Biochemist: The target is a FeoA family protein from Desulfovibrionaceae, and the binder an antibody Fv.

Target: MCSLCSHKPLSDFPSGSTVTIERFCDCAGGQCRCRLCALGLTPGTRVIVDSAGPGGCRIRVRGADLVIGQGMAEKVLASPVQN

Starting binder: VH: QVQLVQSGAEVQKPGASVKVSCKASGYNVNNLVFNWVRQATGQGLEWMGWMNYLEGETGYAQKFQGRVTLTRNTSISTAYMELTSLRSEDTAVYYCATYNLFSKVAGAGFDYWGQGTLVTVSS VL: DIQLTQSPSSLSASVGDSVTITCRASQGISNYLAWYQQRPGKVPEVLIYAASNRASGVPSRFSGSGSGTDFTLTISSLQPEDVATYYCQKNVGSSATFGQGTRLEIK

A model of the two together, with the target as the first chain:
Amino acid sequence: MCSLCSHKPLSDFPSGSTVTIERFCDCAGGQCRCRLCALGLTPGTRVIVDSAGPGGCRIRVRGADLVIGQGMAEKVLASPVQN
Amino acid sequence: QVQLVQSGAEVQKPGASVKVSCKASGYNVNNLVFNWVRQATGQGLEWMGWMNYLEGETGYAQKFQGRVTLTRNTSISTAYMELTSLRSEDTAVYYCATYNLFSKVAGAGFDYWGQGTLVTVSS
Amino acid sequence: DIQLTQSPSSLSASVGDSVTITCRASQGISNYLAWYQQRPGKVPEVLIYAASNRASGVPSRFSGSGSGTDFTLTISSLQPEDVATYYCQKNVGSSATFGQGTRLEIK
Repeated sequence: MCSLCSHKPLSDFPSGSTVTIERFCDCAGGQCRCRLCALGLTPGTRVIVDSAGPGGCRIRVRGADLVIGQGMAEKVLASPVQN
Repeated sequence: QVQLVQSGAEVQKPGASVKVSCKASGYNVNNLVFNWVRQATGQGLEWMGWMNYLEGETGYAQKFQGRVTLTRNTSISTAYMELTSLRSEDTAVYYCATYNLFSKVAGAGFDYWGQGTLVTVSS
Repeated sequence: DIQLTQSPSSLSASVGDSVTITCRASQGISNYLAWYQQRPGKVPEVLIYAASNRASGVPSRFSGSGSGTDFTLTISSLQPEDVATYYCQKNVGSSATFGQGTRLEIK
């Protein structure tokens, strides 16, 4: 059993990292979760983190570029892609 | 190419407020994150906060929380910084600076800077 | 909040010298560090993105390195126009904190 799964916000990954979305940190009100689902950012989804600067996080998912806001980006927890 | 033009110098008394504008022209403003940075004479750069222009989402440095408000007017491609309860130590040059959320090469480094606005707070 | 400490606070060097400025973060910031040059009387300009990538038009004598908490800016073959104050900046997460700056003068 893995006792130290280090799921961290997208901003904790270096620019250029490939990560797998693992879970969402408490999305109060449900609206955040609905927007993430509509964007295709569900657990198991592989994304490339292009940048994670203040005011927005740019990612690449399924070959398309996507920007999500700071508040939403902080709630998306991911892990590095395993080889 | 983005150009940022700020409003002119201001002189204010302690306890007053100031609102500095930053008008963007050229490239699509909706892709920009506006940042505000100040610099007192002979001092370093002090980051104040960011505003995602398209969504209007903001974040503030802890030191300025409660005194600074960042807003925008989308019809005229203009961002604003308002600082309230002014003190003499708020005398500084105030810069707007931006980065583009869709730039593949720039990361979050501030590519474009306004010319700066001197705000003087004196009795 | 994450603090950035630059060393040295100031330095004086001769044309042709190689100088190194360091920036230390109080917590790990991966490669999310930028370097800026501010010449006297001018607005700041970005030199380096993502710890090591030169911005467009920046001479190759400027180079950056580091990751995590320890970062360096190196200016090889110093030129007279390099007189400036240099700042590091952490630009990840919800804030964009600057270091206190390093003033470079030419002897």

Where is the site?

Structural biologist: Mainly on target Ser11 to Ser15, the strands and loop from Asp50 to Arg60, and Asp65 to Gly71. Numbering is sequential along each chain, and residues not marked heavy or light are the target's. All structures and binding effects here are predicted, not measured.

Biochemist: What does the opening round, heavy p.Lys104Thr / light p.Asn91Ser/p.Val92Thr/p.Gly93Ala, do?

Structural biologist: Computed binding goes down. In the parent sequence, our best so far, heavy Lys104 forms a salt bridge with Asp65, which threonine cannot replace. The variant has no reliable pose, so that explanation is tentative.

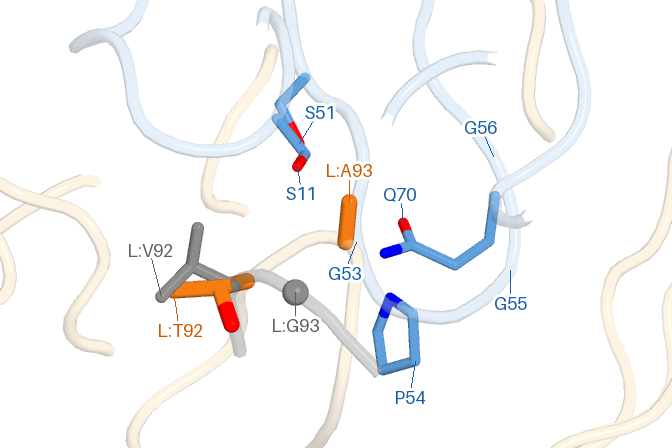
Light p.Gly93Ala/p.Val92Thr (old side chains gray, new orange) near target Ser11, Pro54 and Gln70 (blue). Here and below, any dashes link polar atoms that lie close in one sampled model; the text follows the consensus of the predictions, so the two can differ.

Biochemist: And heavy p.Ser103Gly / light p.Ala55Pro/p.Gly93Ala?

Structural biologist: Predicted binding goes down too. The backbones of heavy Ser103 and light Gly93 originally hydrogen-bond to Arg58 and Ala52, respectively. Adding or removing glycine might disturb those loops, but the new arrangement is uncertain.

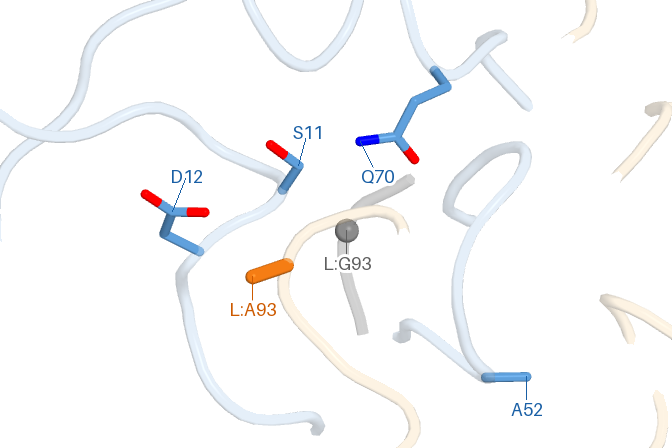
Light p.Gly93Ala near target Ala52 and Gln70.

Biochemist: What about heavy p.Ser103Gly / light p.Val92Thr/p.Gly93Ala?

Structural biologist: Again computed binding goes down, without a dependable pose. Threonine adds polarity where light Val92 rests against Ser11. All three rounds share light Ala93, though none isolates it.

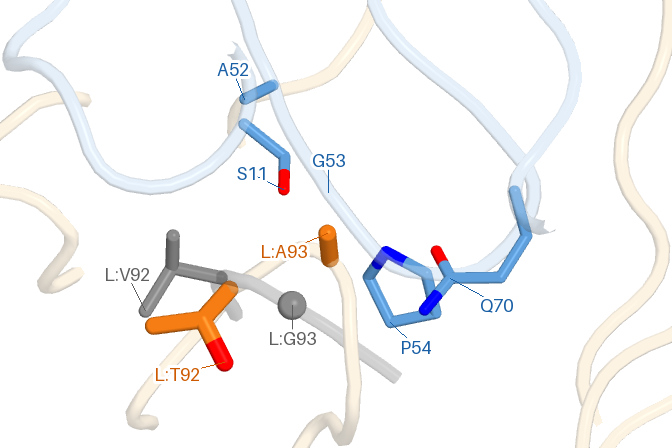
Light p.Gly93Ala/p.Val92Thr near target Ser11, Ala52 and Gln70.

Biochemist: How does heavy p.Leu101Pro/p.Gly107Lys / light p.Tyr32Phe fare?

Structural biologist: Modelled binding goes down. Heavy Leu101 normally lies against Gly56 and Val67, while light Tyr32 hydrogen-bonds to the Phe13 and Ser15 backbones. Losing leucine's bulk or tyrosine's hydroxyl could matter, but the variant cannot be placed reliably.

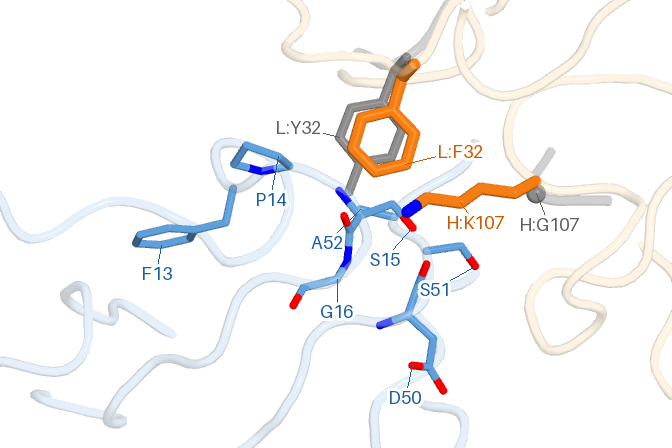
Light p.Tyr32Phe / heavy p.Gly107Lys, overlaid on the earlier pose, near target Phe13, Ser15 and Asp50.

Biochemist: Next, heavy p.Phe102Tyr/p.Ala106Ile / light p.Tyr32His/p.Gly93Val?

Structural biologist: Computed binding goes up, and this becomes the parent sequence. Heavy Ile106 reaches Ser15 and Asp50, where alanine had no steady contact. Heavy Tyr102 keeps Val67, trading a backbone bond to Arg58 for contact with Asp65. Light Val93 replaces glycine's hydrogen bonds with packing against Ser11, Ala52 and Gln70. Light His32 retains the Phe13 bond and meets Asp12, but loses tyrosine's broader contacts. Added packing plausibly outweighs the losses, though no single mutation can take credit.

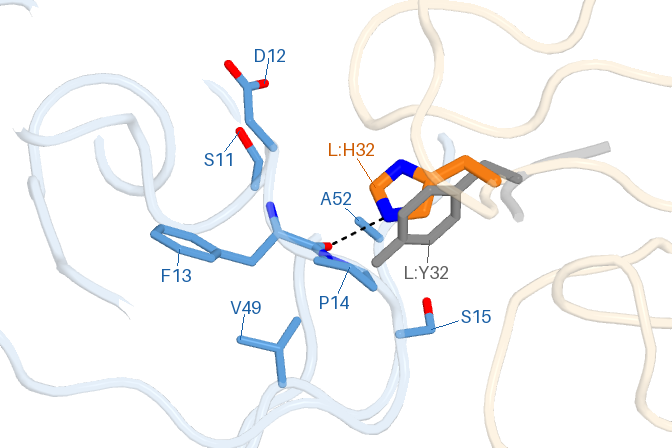
Light p.Tyr32His near target Asp12, Phe13 and Ser15.

Biochemist: What does light p.Ser95Asn do?

Structural biologist: It leaves computed binding about level and is not kept. Either small polar residue only grazes Pro54.

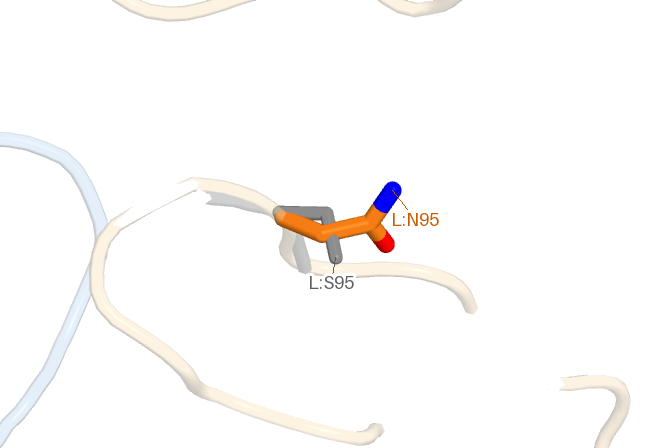
Light p.Ser95Asn, with no target residue close enough to draw.

Biochemist: And heavy p.Tyr102Arg/p.Val105Asp/p.Ile106Tyr / light p.Asn91Phe?

Structural biologist: This round sends predicted binding down. Heavy Arg102 loses the packing against Asp65 and Val67, heavy Asp105 the backbone bond to Arg58, and heavy Tyr106 the contacts with Ser15 and Asp50. Light Phe91 settles against Gly53 and Pro54, apparently too little compensation.

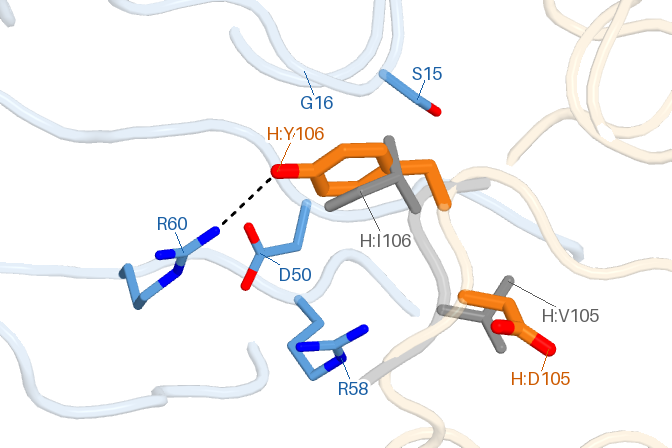
Heavy p.Ile106Tyr/p.Val105Asp near target Ser15, Asp50 and Arg58.

Biochemist: What about heavy p.Val105Pro alone?

Structural biologist: Computed binding goes down sharply. Heavy Val105 bonds to Arg58 through its backbone. Proline restricts backbone geometry and lacks an amide hydrogen, so it may distort this loop, though no trustworthy pose confirms that.

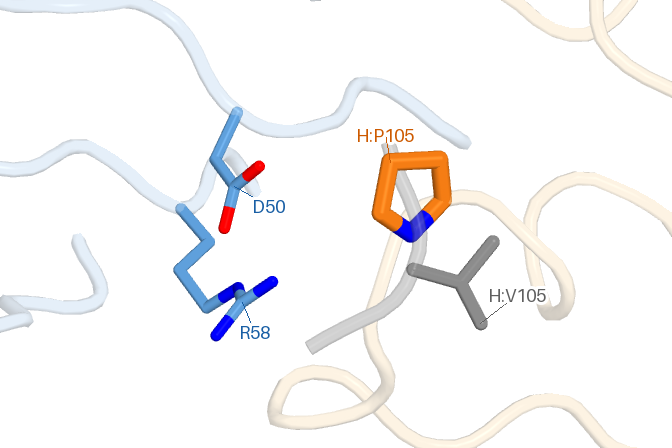
Heavy p.Val105Pro near target Asp50 and Arg58.

Biochemist: And heavy p.Tyr99Ile / light p.His32Asp/p.Val93Gln?

Structural biologist: Modelled binding goes far down, and the pose is uncertain. Heavy Tyr99 covers Gly53 and Pro54 and hydrogen-bonds to the latter's backbone, which isoleucine's side chain cannot do. Light Asp32 might also repel Asp12.

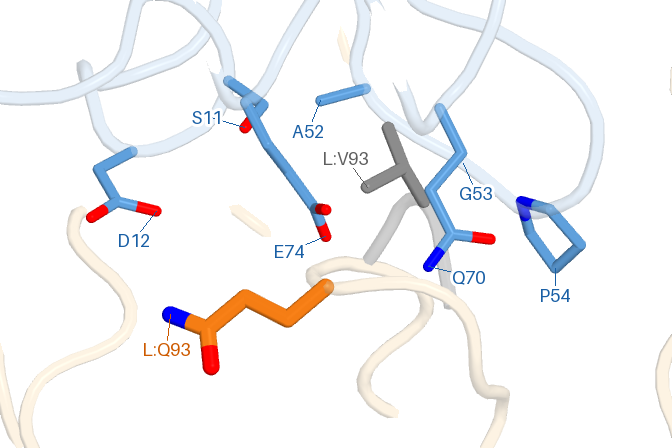
Light p.Val93Gln, overlaid on the earlier pose, near target Ser11, Ala52 and Gln70.

Biochemist: What happens with light p.Val92His?

Structural biologist: Up goes computed binding, and histidine joins the parent sequence. Like valine, it skims Ala52, Gly53 and Pro54, adding faint contacts with Asp12 and Glu74, while light Ala96 loosens from Pro54. Histidine may suit those acidic neighbours, but the contacts don't really explain the gain.

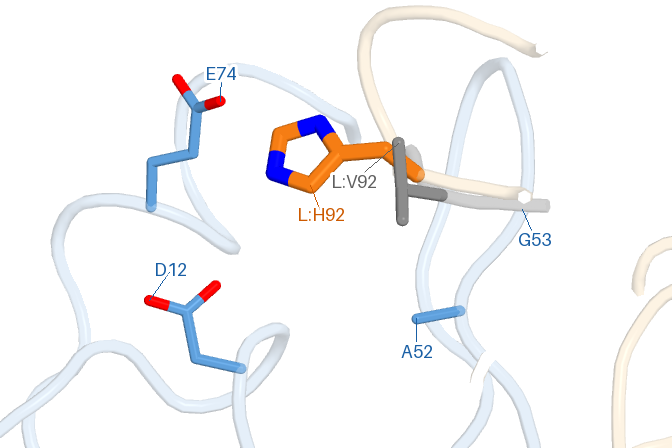
Light p.Val92His near target Asp12, Ala52 and Glu74.

Biochemist: Then heavy p.Gly107Glu / light p.Ser30Glu/p.Asn91Arg/p.Ala96Pro?

Structural biologist: Predicted binding goes down steeply. Heavy Gly107 pairs backbone to backbone with Asp50, and light Ser30 lies near Asp12. Both glutamates could therefore meet like charges, an inference with no reliable pose behind it.

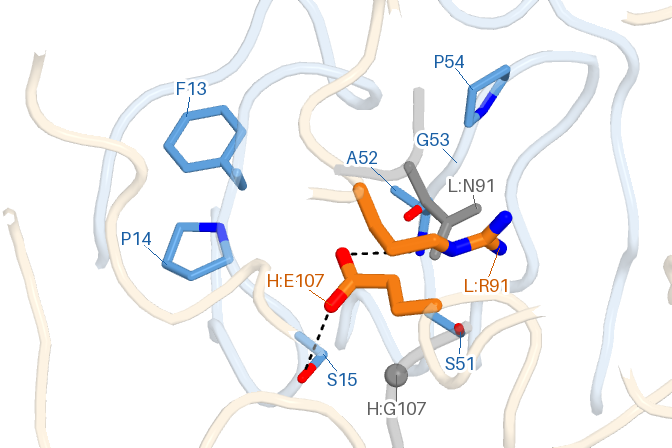
Heavy p.Gly107Glu / light p.Asn91Arg near target Ser51, Ala52 and Pro54.

Biochemist: How about heavy p.Leu101Glu/p.Lys104Thr / light p.Val93Ala?

Structural biologist: That takes computed binding a long way down. It puts charge where heavy Leu101 meets hydrophobic Val67, removes the salt bridge to Asp65, and trims light Val93 beside Gln70. Any could contribute, since the new contacts are unresolved.

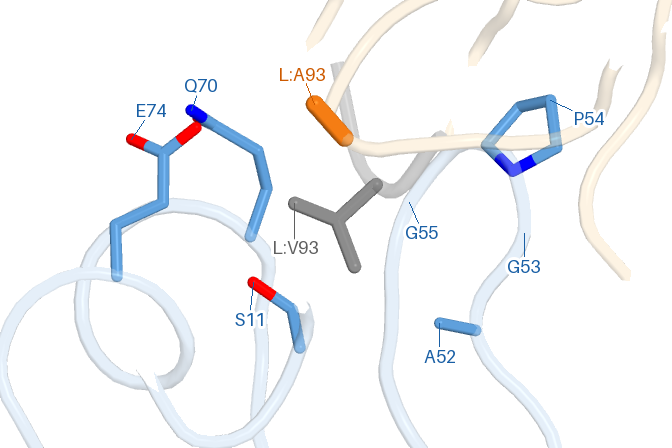
Light p.Val93Ala, overlaid on the earlier pose, near target Ser11, Ala52 and Gln70.

Biochemist: And heavy p.Val33Ala / light p.Ser30His/p.Asn91Ala?

Structural biologist: Computed binding goes up, so all three enter the parent sequence. Where serine only brushed the target, light His30 hydrogen-bonds to Asp12's backbone and side chain and lies against Phe13 and Pro14. Both alanines remain marginal contacts, while heavy Asn35, heavy Asn52 and heavy Glu57 gain bonds to the backbones of Pro54, Gly55 and Gln70. The smaller residues may let the interface settle, so histidine cannot take sole credit.

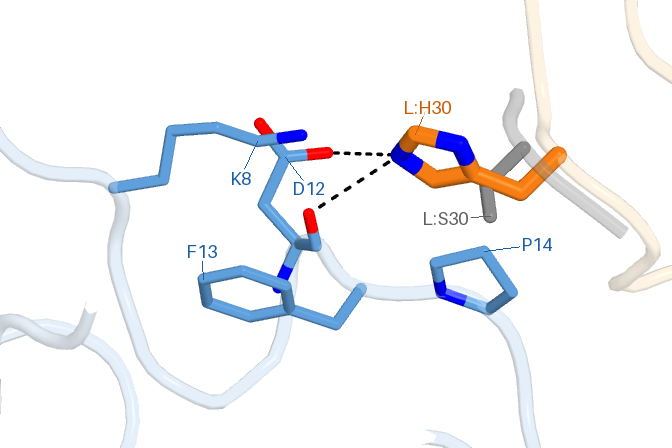
Light p.Ser30His near target Asp12, Phe13 and Pro14.

Biochemist: What comes of heavy p.Asn52Leu / light p.His30Gly/p.Ala91His?

Structural biologist: Modelled binding goes down. Light Gly30 gives up histidine's contacts, and heavy Leu52 touches Gly55 without hydrogen-bonding. Light His91 packs against Pro54, but heavy Asn35 loses its bond there. Packing seems a poor exchange for these polar contacts.

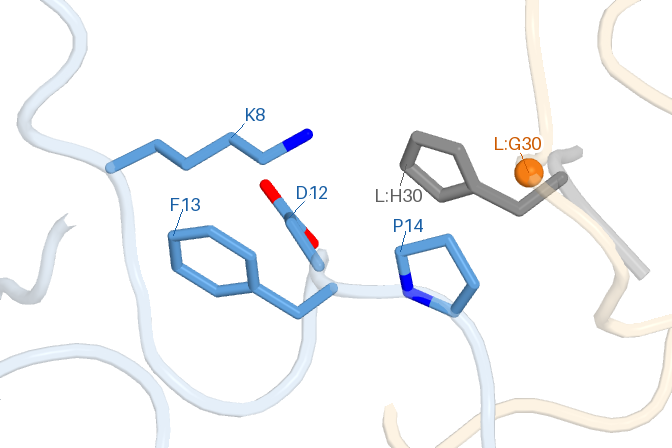
Light p.His30Gly near target Asp12, Phe13 and Pro14.

Biochemist: And heavy p.Gly107Gln / light p.Asn31Leu/p.Val93Ser/p.Ser94Thr?

Structural biologist: Here computed binding goes down heavily. Heavy Gln107 loses the backbone pairing with Asp50, and light Leu31 lets go of Pro14 and Ser15. Light Ser93 gains a bond to Asp12 and light Thr94 meets Gln70, apparently without making up the difference.

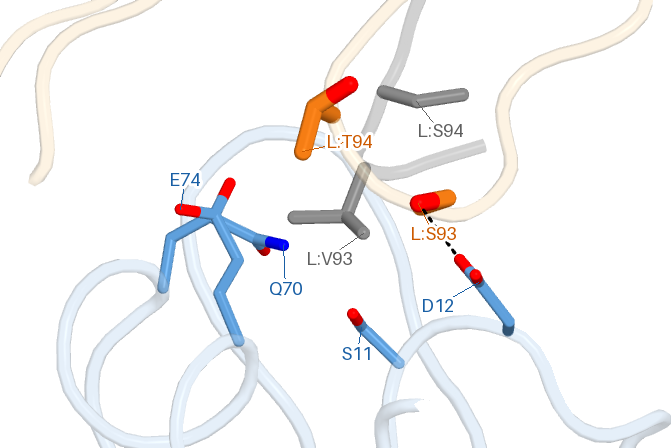
Light p.Val93Ser/p.Ser94Thr near target Asp12 and Gln70, with the old binder overlaid on the new pose.

Biochemist: What about heavy p.Lys104Ile alone?

Structural biologist: Predicted binding goes down by a wide margin. The Asp65 salt bridge disappears, isoleucine finds no steady partner, and the pose shifts, losing hydrogen bonds to Gly53, Pro54 and Gly71. This suggests the lysine helps position the whole binder.

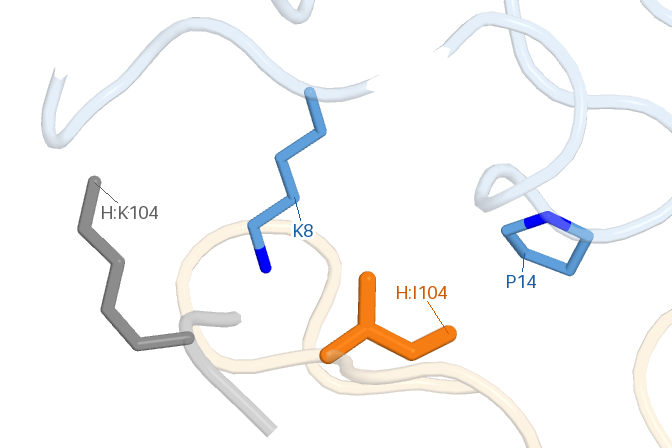
Heavy p.Lys104Ile with target Lys8 and Pro14, the old binder overlaid on the new pose.

Biochemist: And heavy p.Tyr102Leu / light p.Asn31Leu/p.Ala91Gln/p.Val93Trp?

Structural biologist: Computed binding goes far down, with no convincing pose. Leucine cannot reproduce light Asn31's bond to Ser15, and tryptophan may crowd the place where light Val93 pairs with the Ala52 and Gly53 backbones.

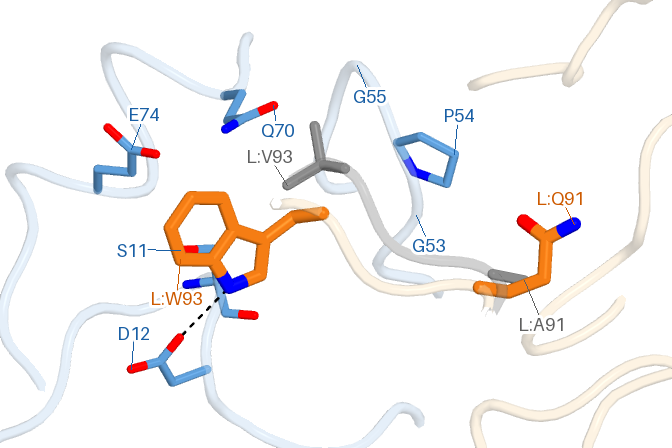
Light p.Val93Trp/p.Ala91Gln near target Gly53, Pro54 and Gln70.

Biochemist: Which design is best overall?

Structural biologist: The one carrying heavy p.Val33Ala/p.Phe102Tyr/p.Ala106Ile / light p.Ser30His/p.Tyr32His/p.Asn91Ala/p.Val92His/p.Gly93Val. Its computed binding is far above the start's, and its interface is confidently predicted.

Its sequence: VH: QVQLVQSGAEVQKPGASVKVSCKASGYNVNNLAFNWVRQATGQGLEWMGWMNYLEGETGYAQKFQGRVTLTRNTSISTAYMELTSLRSEDTAVYYCATYNLYSKVIGAGFDYWGQGTLVTVSS VL: DIQLTQSPSSLSASVGDSVTITCRASQGIHNHLAWYQQRPGKVPEVLIYAASNRASGVPSRFSGSGSGTDFTLTISSLQPEDVATYYCQKAHVSSATFGQGTRLEIK

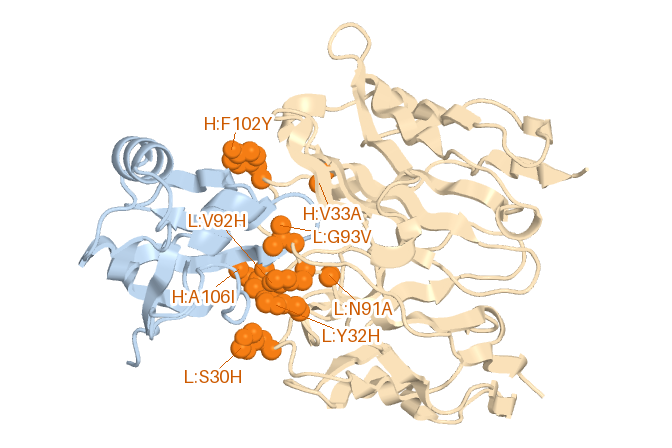
The final complex, target pale blue and binder pale orange, with changed side chains as orange spheres.

Biochemist: So what does this target want from a binder?

Structural biologist: The predictions favor aromatic packing around Pro54, from heavy Trp50, heavy Tyr99 and heavy Phe110, ringed by polar side chains that bond to exposed target backbone: heavy Asn35, heavy Asn52 and heavy Glu57. They favor positive heavy Lys104 opposite Asp65, hydrophobic heavy Leu101 and aromatic heavy Tyr102 over Val67, and branched heavy Ile106 by Ser15 and Asp50. On the light chain, they favor histidines at 30, 32 and 92 and asparagine at 31 along the target's Ser11 to Ser15 loop, with compact valine at 93. Many of these preferences rest on grouped mutations.

The clearest things to avoid are losing the charge at heavy 104 and putting proline at heavy 105. More tentatively, the predictions disfavor enlarging heavy Gly107, placing acids near Asp12 or Asp50, and exchanging hydrogen-bonding asparagines for leucine.